# Design review: an antibody Fv against a CBS domain-containing protein

The target is a CBS domain-containing protein from Pseudomonadota: MTTRLKDFATSVVVVVVPETTAYAAAQLMRRHHVGALVVVDNEQKSRPMGVLTDRDLVLALMAEGLDPEVFTAGDIMSVEPVLAHPEMDAMEAVQLMRLHRLRRLVIVDEAGRLTGIVTMEDMLELLNRELAALTTAVVGARDREFEQRA

The starting Fv, numbered sequentially along its heavy (H:) and light (L:) chains: VH: EVQLVESGAEVKKPGASVKVSCKASGYTFTDGYMHWVRQAPGQRLEWMGWINPGNGETKYSQKFQDRVTITRDTSASTAYMELSSLRSEDTAIYYCARELTEFTGNFQINYPDALEYWGQGTLVTVSS VL: QSALTQPASVSGSPGQSITISCTGTSSDIGYYNFVSWFQQHPGKAPKLMLYDVSIRASGVSSRFSGSKSGNTASLTISGLQAEDEADYYCSSIGDNFEVVFGGGTKLTVL

Co-folded model of the target and the binder:
Amino acid sequence: MTTRLKDFATSVVVVVVPETTAYAAAQLMRRHHVGALVVVDNEQKSRPMGVLTDRDLVLALMAEGLDPEVFTAGDIMSVEPVLAHPEMDAMEAVQLMRLHRLRRLVIVDEAGRLTGIVTMEDMLELLNRELAALTTAVVGARDREFEQRA
Amino acid sequence: EVQLVESGAEVKKPGASVKVSCKASGYTFTDGYMHWVRQAPGQRLEWMGWINPGNGETKYSQKFQDRVTITRDTSASTAYMELSSLRSEDTAIYYCARELTEFTGNFQINYPDALEYWGQGTLVTVSS
Amino acid sequence: QSALTQPASVSGSPGQSITISCTGTSSDIGYYNFVSWFQQHPGKAPKLMLYDVSIRASGVSSRFSGSKSGNTASLTISGLQAEDEADYYCSSIGDNFEVVFGGGTKLTVL
């Protein structure tokens, strides 16, 4: 059973540029209820350059007592993000997350253009959808049997 | 075609409240932040706040936070702005405006100061 | 609430280029690329012309261009036409991540 990232990794990716201040990045995370942003090239905004997480803001700024209005996404981001492709198998993506100790992977096409993000939460949601579908089929079959007894 | 249609002009007395509506069409109402901006006669634009129509979360300008309430009704694709304890200096045209967000595939780029579509404006006159 | 500074008026003749400035601080225009420009004709709602400093909104003529240097953003209108006569406002993000506007510039086409 093979499920490809393109079939279930549909979460909207919020992006920033390297010049975005850490303060603006944190505000965007808050507005959009995301824990990570993809940092893209200002001139070619489909080209991912790095990932910036809420944990990065905590560790790079709050733990060091640094000013989020002085430092930028480019200053703090994790460069050269671990990449996945839309055709990648879901279990292969899970193994990459384990290997690199990541909760998310940036998805790019063959030209290296940003197409999405996949998270560990997406994997859990995929499994939950499969369980829900199975449960619905069992309940539906039982209800049909009851209706047909007359 | 995106359209923002606001409710009609209002005349109010000092101390009253006004509630302006903004009905959106031509796009998915929950896909963009809705801002409220006012303009007194011959004066600059003043930002009042925004609402995220998807979840109802709001942010208000520090100037207006004690008197403004922004709400929405997703089933009607309509945002509302209520301003209380009206004064004569609240006489202005009140606009709703949708924030520009670029979507490309599954990613978005946000421009919080870029107000792409505007309502026609609602004149609120406060006089004794 | 912070405000951005614009000249009260500028004027030009048809065919000329003019530039409208928008001066803020290192806390808004100096920090961010969140700079937008709006055109407003009398009795009409504002119209977005530029955002992200220099990106033209949909349907906006290439005669309109934008730039930023330090704490000052600039709107340049080339090939000035009679219909360009309007008020022009800049915006940015200021304190508390709030939207701030400039005071507006009246453009007169002679």
């Amino acid at each position: 059973m093979t499920t490809r990232l393109k079939d279930f990794a549909t979460s909207v990716v919020v992006v920033v540029v390297p010049e975005t201040t850490a303060y603006a990045a944190a505000q965007l995370m808050r507005r959009h209820h995301v824990g990570a942003l993809v940092v893209v090239d200002n001139e070619q905004k489909s080209r991912p350059m790095g990932v910036l997480t809420d944990r990065d803001l905590v560790l790079a700024l709050m733990a060091e007592g640094l000013d989020p209005e002085v430092f930028t996404a480019g200053d703090i981001m994790s460069v050269e993000p671990v990449l996945a492709h839309p055709e990648m198998d879901a279990m292969e993506a899970v193994q990459l997350m384990r290997l690199h100790r990541l909760r998310r992977l940036v998805i790019v096409d063959e030209a290296g253009r940003l197409t999405g993000i996949v998270t560990m939460e997406d994997m859990l949601e995929l499994l939950n959808r499969e369980l829900a579908a199975l449960t619905t089929a069992v309940v539906g079959a039982r209800d049909r049997e009851f209706e047909q007894r007359a | 075609e995106v359209q923002l249609v606001e409710s009609g002009a209002e005349v109010k007395k000092p101390g009253a409240s006004v509630k302006v509506s903004c009905k959106a069409s031509g796009y998915t109402f929950t896909d963009g932040y809705m801002h409220w901006v006012r303009q007194a006669p011959g004066q600059r634009l003043e930002w009042m706040g925004w609402i995220n129509p998807g979840n109802g979360e709001t942010k208000y300008s520090q100037k207006f936070q004690d008197r403004v309430t922004i709400t929405r009704d997703t089933s009607a694709s309509t945002a509302y702005m209520e301003l209380s304890s009206l004064r004569s200096e609240d006489t202005a045209i009140y606009y709703c405006a949708r924030e520009l967000t670029e979507f490309t595939g599954n990613f978005q780029i946000n421009y919080p100061d870029a107000l792409e579509y505007w309502g026609q404006g609602t004149l609120v006159t406060v006089s004794s | 609430q912070s405000a951005l500074t614009q000249p009260a008026s500028v004027s030009g003749s048809p065919g000329q280029s003019i530039t409208i400035s928008c001066t803020g601080t290192s806390s808004d225009i100096g920090y961010y690329n969140f700079v937008s420009w709006f055109q407003q004709h009398p009795g009409k709602a504002p119209k977005l012309m530029l955002y992200d400093v220099s990106i033209r909104a949909s349907g906006v003529s290439s005669r309109f261009s934008g730039s930023k240097s330090g704490n000052t953003a600039s709107l340049t209108i080339s090939g000035l036409q009679a219909e360009d006569e309007a008020d022009y406002y800049c915006s940015s993000i200021g304190d508390n991540f709030e939207v701030v506007f400039g005071g507006g510039t009246k453009l007169t086409v002679l």

All structures and effects on binding described here are computed predictions, not laboratory measurements.

## CDR-H3 and the light-chain loops

Trial 1. Where H:Asn106→Gln and L:Phe97→Leu are made, predicted affinity falls steeply. In the starting design, H:Asn106 pairs backbone to backbone with target Val13 (target residues carry no prefix), and L:Phe97 rests against Ala24 and Gln27. The variant cannot be placed reliably on the target, so contacts cannot assign the blame. The starting design remains the incumbent.

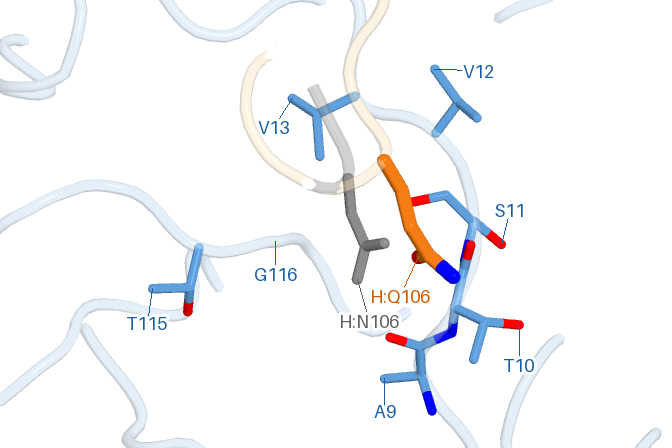
H:Asn106→Gln overlaid on the earlier complex, with the old side chain gray, the new one orange, and target residues including Ser11, Val13 and Thr115 blue. Dashes in these pictures mark polar contacts in a single prediction; the description keeps to bonds found in a majority of the models.

Trial 2. For predicted binding, H:Phe107→Ser, H:Asn110→Asp and L:Asn33→Phe are highly beneficial. H:Ser107 keeps the former ring's contact with Val15 but gives up Val13 and Leu114. H:Asn110 simply lay against His32, whereas H:Asp110 also hydrogen-bonds to it, touches Leu28 and forms a salt bridge with Arg31. L:Phe33 reaches Glu19. A second acid joining H:Glu99 at Arg31 is a plausible source of the gain, though no swap is isolated. All three carry forward.

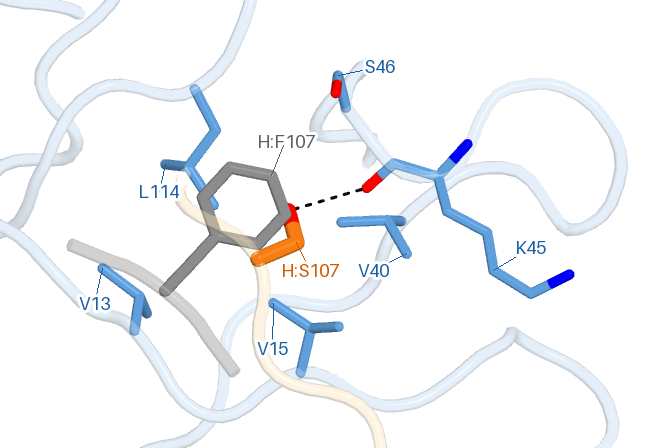
H:Phe107→Ser beside target Val13, Val15, Lys45 and Leu114.

Trial 3. H:Thr104→Gln, L:Tyr31→Asn and L:Phe97→Trp — predicted call: far worse. In the incumbent, H:Thr104 grazes Lys45 and Ser46, L:Tyr31 lies across Thr21, Tyr23 and Glu69, and L:Phe97 meets Ala24 and Gln27. The variant yields no trustworthy complex to compare, so the cause is unknown and the incumbent stays.

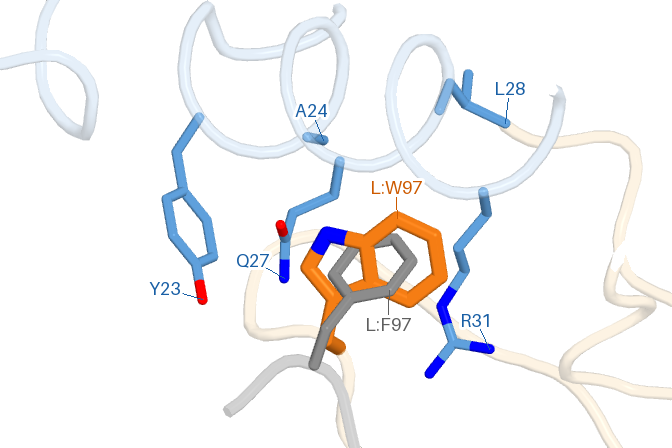
L:Phe97→Trp beside target Ala24, Gln27 and Leu28.

Trial 4. With L:Phe33→Asn and L:Phe97→Trp, the direction of predicted binding is upward. The restored L:Asn33 only brushes Glu19 and Thr21. In CDR-L3, L:Trp97 keeps Gln27 and trades Ala24 for Leu28 and Arg31, while L:Phe34 picks up Ala24. The larger ring may cover this helix better, although its presence in trial 3 shows that it guarantees nothing alone. Both swaps enter the incumbent.

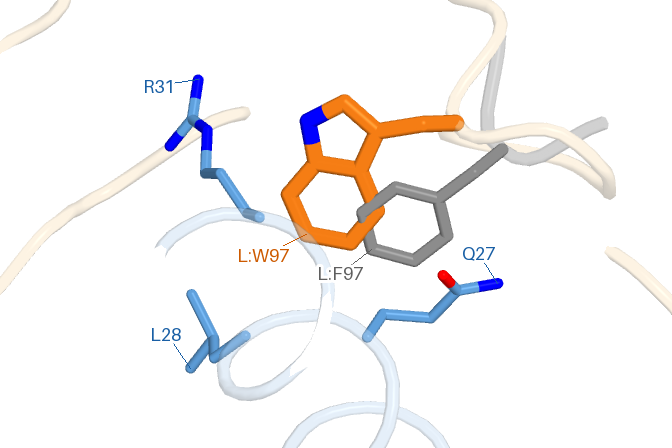
L:Phe97→Trp beside target Gln27, Leu28 and Arg31, with the old binder overlaid on the new complex.

## CDR-H3 along the target's valine strand and Lys45 loop

Trial 5. Upon H:Asn106→Ile, H:Gln108→Ile and L:Ser26→Asn, the complex is predicted to form much less readily. Backbone pairing with Val13 and Val15 survives. However, H:Ile106 loses the hydrogen bond to the Ser11 backbone while gaining Leu114, and H:Ile108 moves from Val14 to Val12 and His32. L:Asn26 drops a faint contact with Glu69, and H:Thr104 and H:Ser107 both let go of Lys45. Added hydrophobic contact apparently does not repay the lost polar bonds. The incumbent stands.

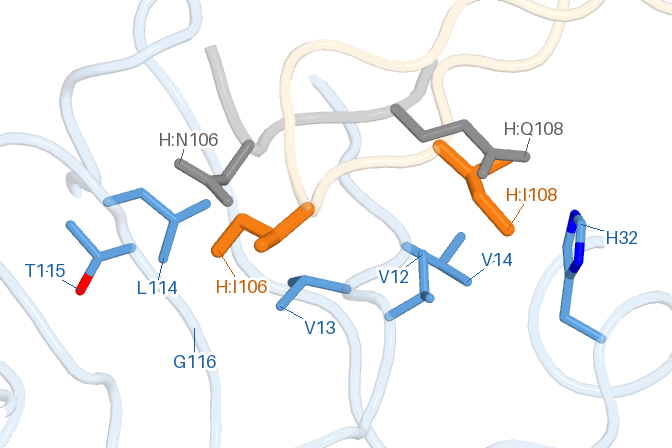
H:Asn106→Ile and H:Gln108→Ile beside target Val12, Val13, His32 and Leu114.

Trial 6. After H:Glu99→Leu, H:Ser107→Gly and H:Ile109→Met, modelled binding deteriorates sharply. Leucine cannot keep the salt bridge with Arg31, and glycine loses serine's contact with Val15 and its hydrogen bond to the Lys45 backbone. H:Met109 still touches Val15 and Lys45, but the Fv sits differently on the target. Either lost anchor could contribute, and none of the swaps is kept.

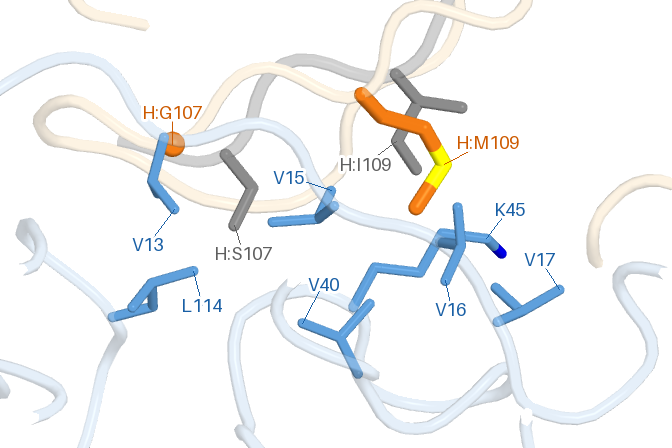
H:Ser107→Gly and H:Ile109→Met beside target Val13, Val15 and Lys45.

Trial 7. Where H:Thr104→Gln and L:Ser26→Gly are made, predicted affinity climbs. H:Thr104 only leaned on Lys45. H:Gln104 keeps that contact, hydrogen-bonds to the Lys45 backbone, and bonds to Ser46 through its own backbone. L:Gly26 loses a marginal touch on Glu69. The longer reach of glutamine's amide is the likelier explanation, though it did not rescue the combination in trial 3. Both swaps carry forward.

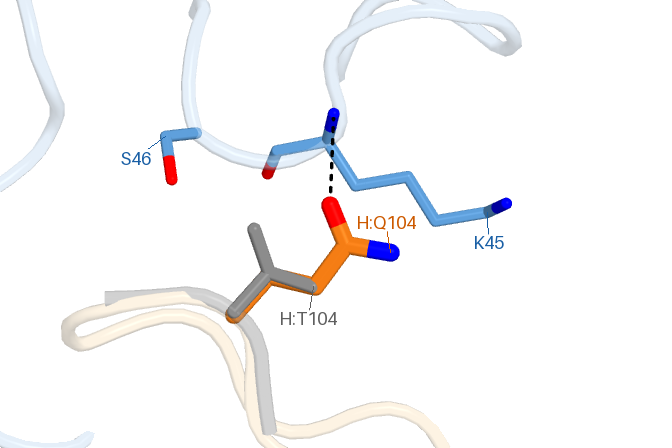
H:Thr104→Gln beside target Lys45 and Ser46.

Trial 8. For computed binding, H:Asn106→Gly, H:Ser107→Thr and L:Tyr32→Phe are very harmful. H:Gly106 keeps the backbone bond to Val13 but loses Ser11 and Thr115. H:Thr107 touches Val15 and Leu114 without serine's bond to Lys45, and H:Gln104 also releases that residue. L:Phe32 leaves Tyr23 and Ala24. A new salt bridge from L:Asp52 to Lys45 evidently does not compensate. As in trial 5, the decline accompanies lost bonds to the Ser11 and Lys45 backbones. The incumbent is unchanged.

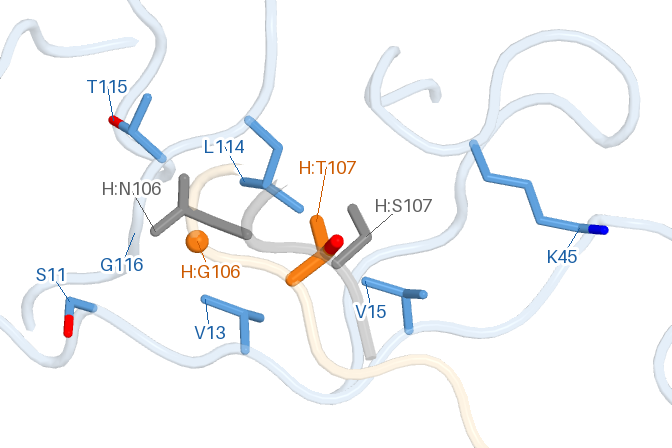
H:Asn106→Gly and H:Ser107→Thr beside target Ser11, Val15, Lys45 and Thr115.

## The target helix bearing Arg31

Trial 9. H:Tyr33→Leu and H:Asp110→Ser — predicted call: worse. In CDR-H1, H:Leu33 still touches Arg31 but lacks tyrosine's hydrogen bond to its backbone. H:Ser110 keeps the bond to His32 while losing Leu28 and the Arg31 salt bridge. CDR-H2 gains contacts with Arg30 and Arg31, which may cushion the loss. The result fits a need for charge at H:110 without isolating it, and the incumbent stays.

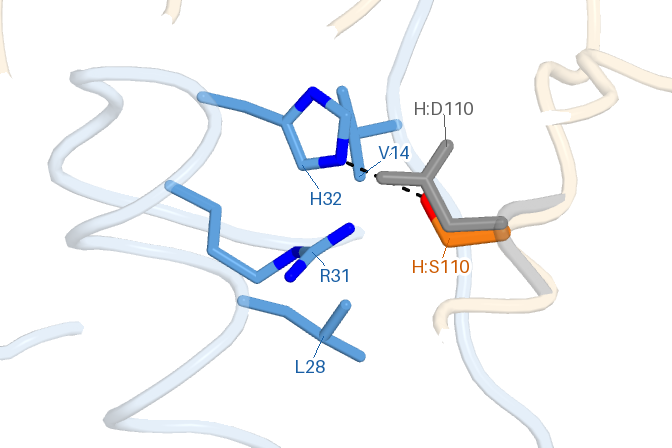
H:Asp110→Ser beside target Leu28, Arg31 and His32.

Trial 10. With H:Tyr33→Trp, H:Glu99→Asp and H:Asp110→Tyr, the direction of predicted binding is steeply downward. H:Asp99 retains its salt bridge, but H:Trp33 moves from Arg31 to Leu28 and the binding arrangement changes. H:Tyr110 abandons Arg31, lies against Val12, Val14 and His32, and makes the backbone bonds to Val13 and Val15 that H:Gln108 makes in the incumbent. The bulkier rings may not fit the original arrangement. The swaps are dropped.

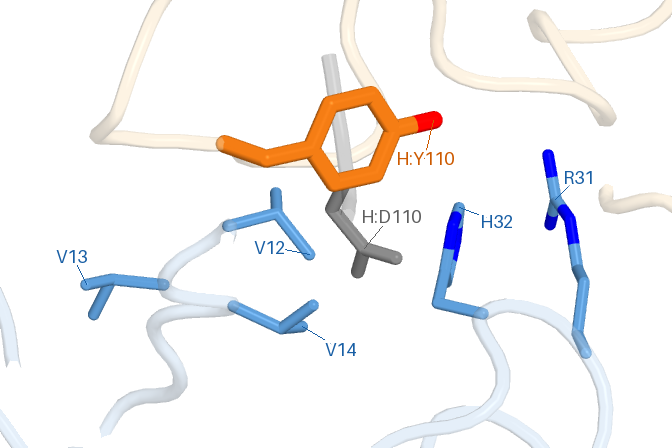
H:Asp110→Tyr beside target Val12, Val14, Arg31 and His32, with the old binder overlaid on the new complex.

Trial 11. Upon H:Glu57→Asn and L:Trp97→Asn, the complex is expected to form less readily. In CDR-H2, H:Asn57 preserves the hydrogen bond to His33. L:Asn97 touches only Gln27, where tryptophan also covered Tyr23 and Ala24. Reduced coverage of the helix is the more likely cost, and the incumbent stands.

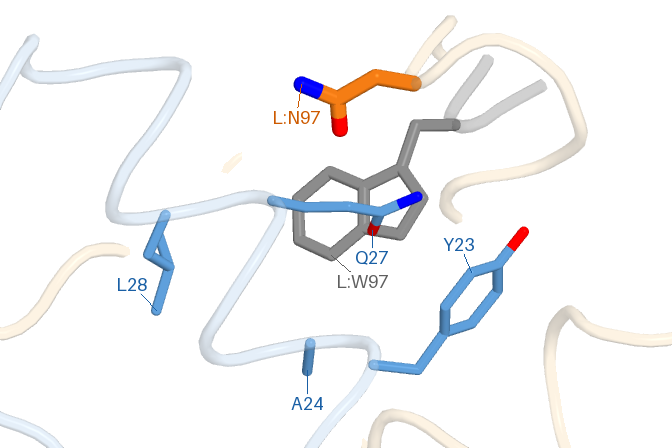
L:Trp97→Asn beside target Tyr23, Ala24 and Gln27.

## The CDR-L1 rim and the CDR-H3 core

Trial 12. After H:Ser107→Asp and L:Tyr31→Leu, predicted binding deteriorates severely. The incumbent's serine touches Val15 and bonds to the Lys45 backbone, while its tyrosine rests on Glu69. A carboxylate may be poorly suited to a spot between a valine and a backbone carbonyl, but with no dependable placement of the variant, this is conjecture. Neither swap is kept.

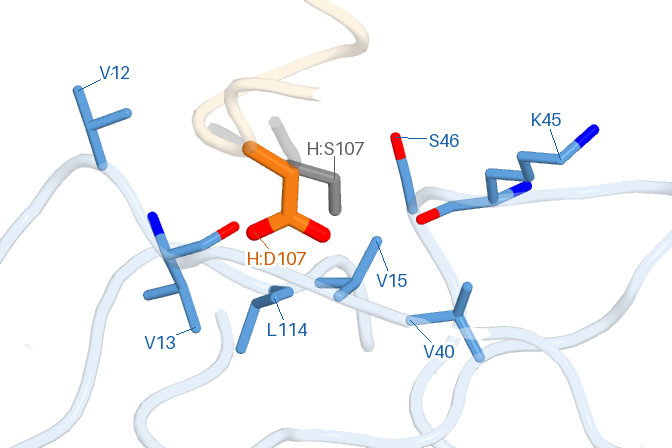
H:Ser107→Asp overlaid on the earlier complex, beside target Val15, Lys45 and Leu114.

Trial 13. Where L:Ser27→Ile, L:Tyr31→Asn and L:Tyr32→Gln are made, predicted affinity rises. Position L:27 has no lasting target contact before or after. L:Asn31 merely skims Glu69 and its surroundings, L:Gln32 gives up Tyr23 and Ala24, and L:Phe34 regains Ala24. The contacts do not explain the gain, but they suggest that these tyrosines are dispensable. All three swaps carry forward. The incumbent now holds every swap from trial 3, so a rejected combination need not condemn its members.

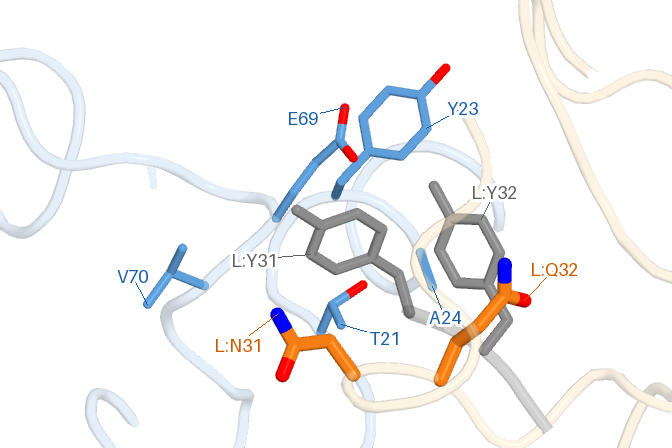
L:Tyr31→Asn and L:Tyr32→Gln beside target Thr21, Tyr23, Ala24 and Glu69.

Trial 14. For modelled binding, H:Glu99→Gln and H:Ile109→Gln are very harmful. The salt bridge from H:99 to Arg31 becomes a hydrogen bond from a neutral amide. H:Gln109 touches Val15 and Lys45 as isoleucine did, but brings a polar group to a largely aliphatic surface. Since the partners hardly change, lost charge, lost hydrophobicity or both probably account for the fall. The incumbent stays.

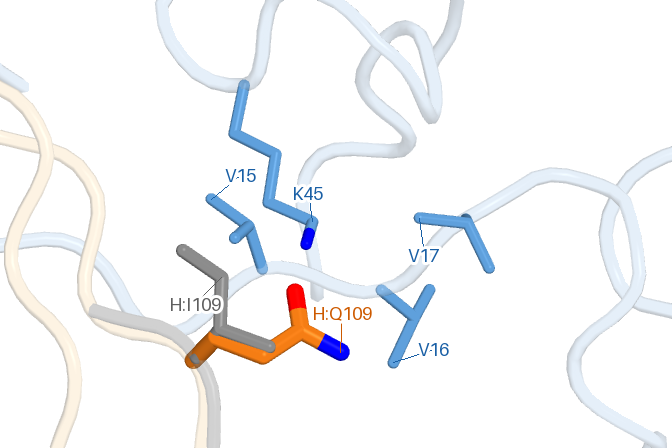
H:Ile109→Gln beside target Val15 and Lys45.

Trial 15. H:Tyr33→Arg, H:Asp110→Gly and H:Tyr111→Arg — predicted call: far worse. In the incumbent, H:Tyr33 and H:Asp110 both engage Arg31, and H:Tyr111 lies at the edge of Lys45. No convincing complex emerges for the variant. Removing an acid while adding arginines near basic target residues plausibly causes repulsion. The swaps are dropped.

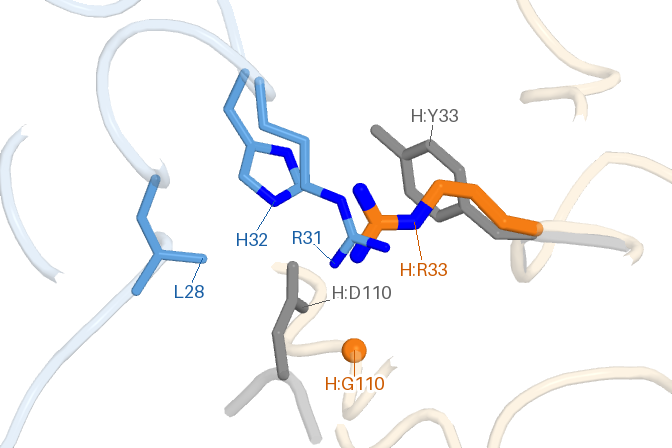
H:Asp110→Gly and H:Tyr33→Arg overlaid on the earlier complex, beside target Leu28, Arg31 and His32.

## The interface as a whole

The best design is the incumbent from trial 13, with a confidently modelled interface and far better predicted binding than the start: VH: EVQLVESGAEVKKPGASVKVSCKASGYTFTDGYMHWVRQAPGQRLEWMGWINPGNGETKYSQKFQDRVTITRDTSASTAYMELSSLRSEDTAIYYCARELTEFQGNSQIDYPDALEYWGQGTLVTVSS VL: QSALTQPASVSGSPGQSITISCTGTGIDIGNQNFVSWFQQHPGKAPKLMLYDVSIRASGVSSRFSGSKSGNTASLTISGLQAEDEADYYCSSIGDNWEVVFGGGTKLTVL

It carries H:Thr104→Gln, H:Phe107→Ser, H:Asn110→Asp, L:Ser26→Gly, L:Ser27→Ile, L:Tyr31→Asn, L:Tyr32→Gln and L:Phe97→Trp.

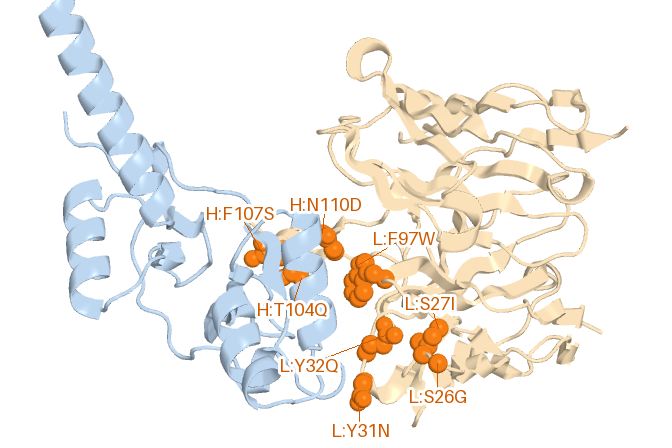
The whole final complex, with the target pale blue, the binder pale orange, and side chains that differ from the start as orange spheres.

Because every trial combines swaps, preferences at single positions are inferences. The predictions favor a CDR-H3 that pairs with Val13 and Val15 through the backbones of H:106 and H:108. Around that pairing they favor neutral polar side chains that bond to the target's backbone: H:Asn106 to Ser11, and H:Gln104 and H:Ser107 to Lys45. Hydrophobic H:Ile109 suits Val15. At the helix, they favor acids at H:99 and H:110 for Arg31, with H:Tyr33 alongside, and a broad aromatic at L:97 over Tyr23, Ala24 and Gln27. CDR-L1 can do without its tyrosines.

The predictions disfavor neutralizing either acid, crowding Arg31 with larger rings or positive charges, and putting polar residues such as glutamine at H:109 or asparagine at L:97. They also disfavor replacing H:Asn106 or H:Ser107, even with close chemical relatives.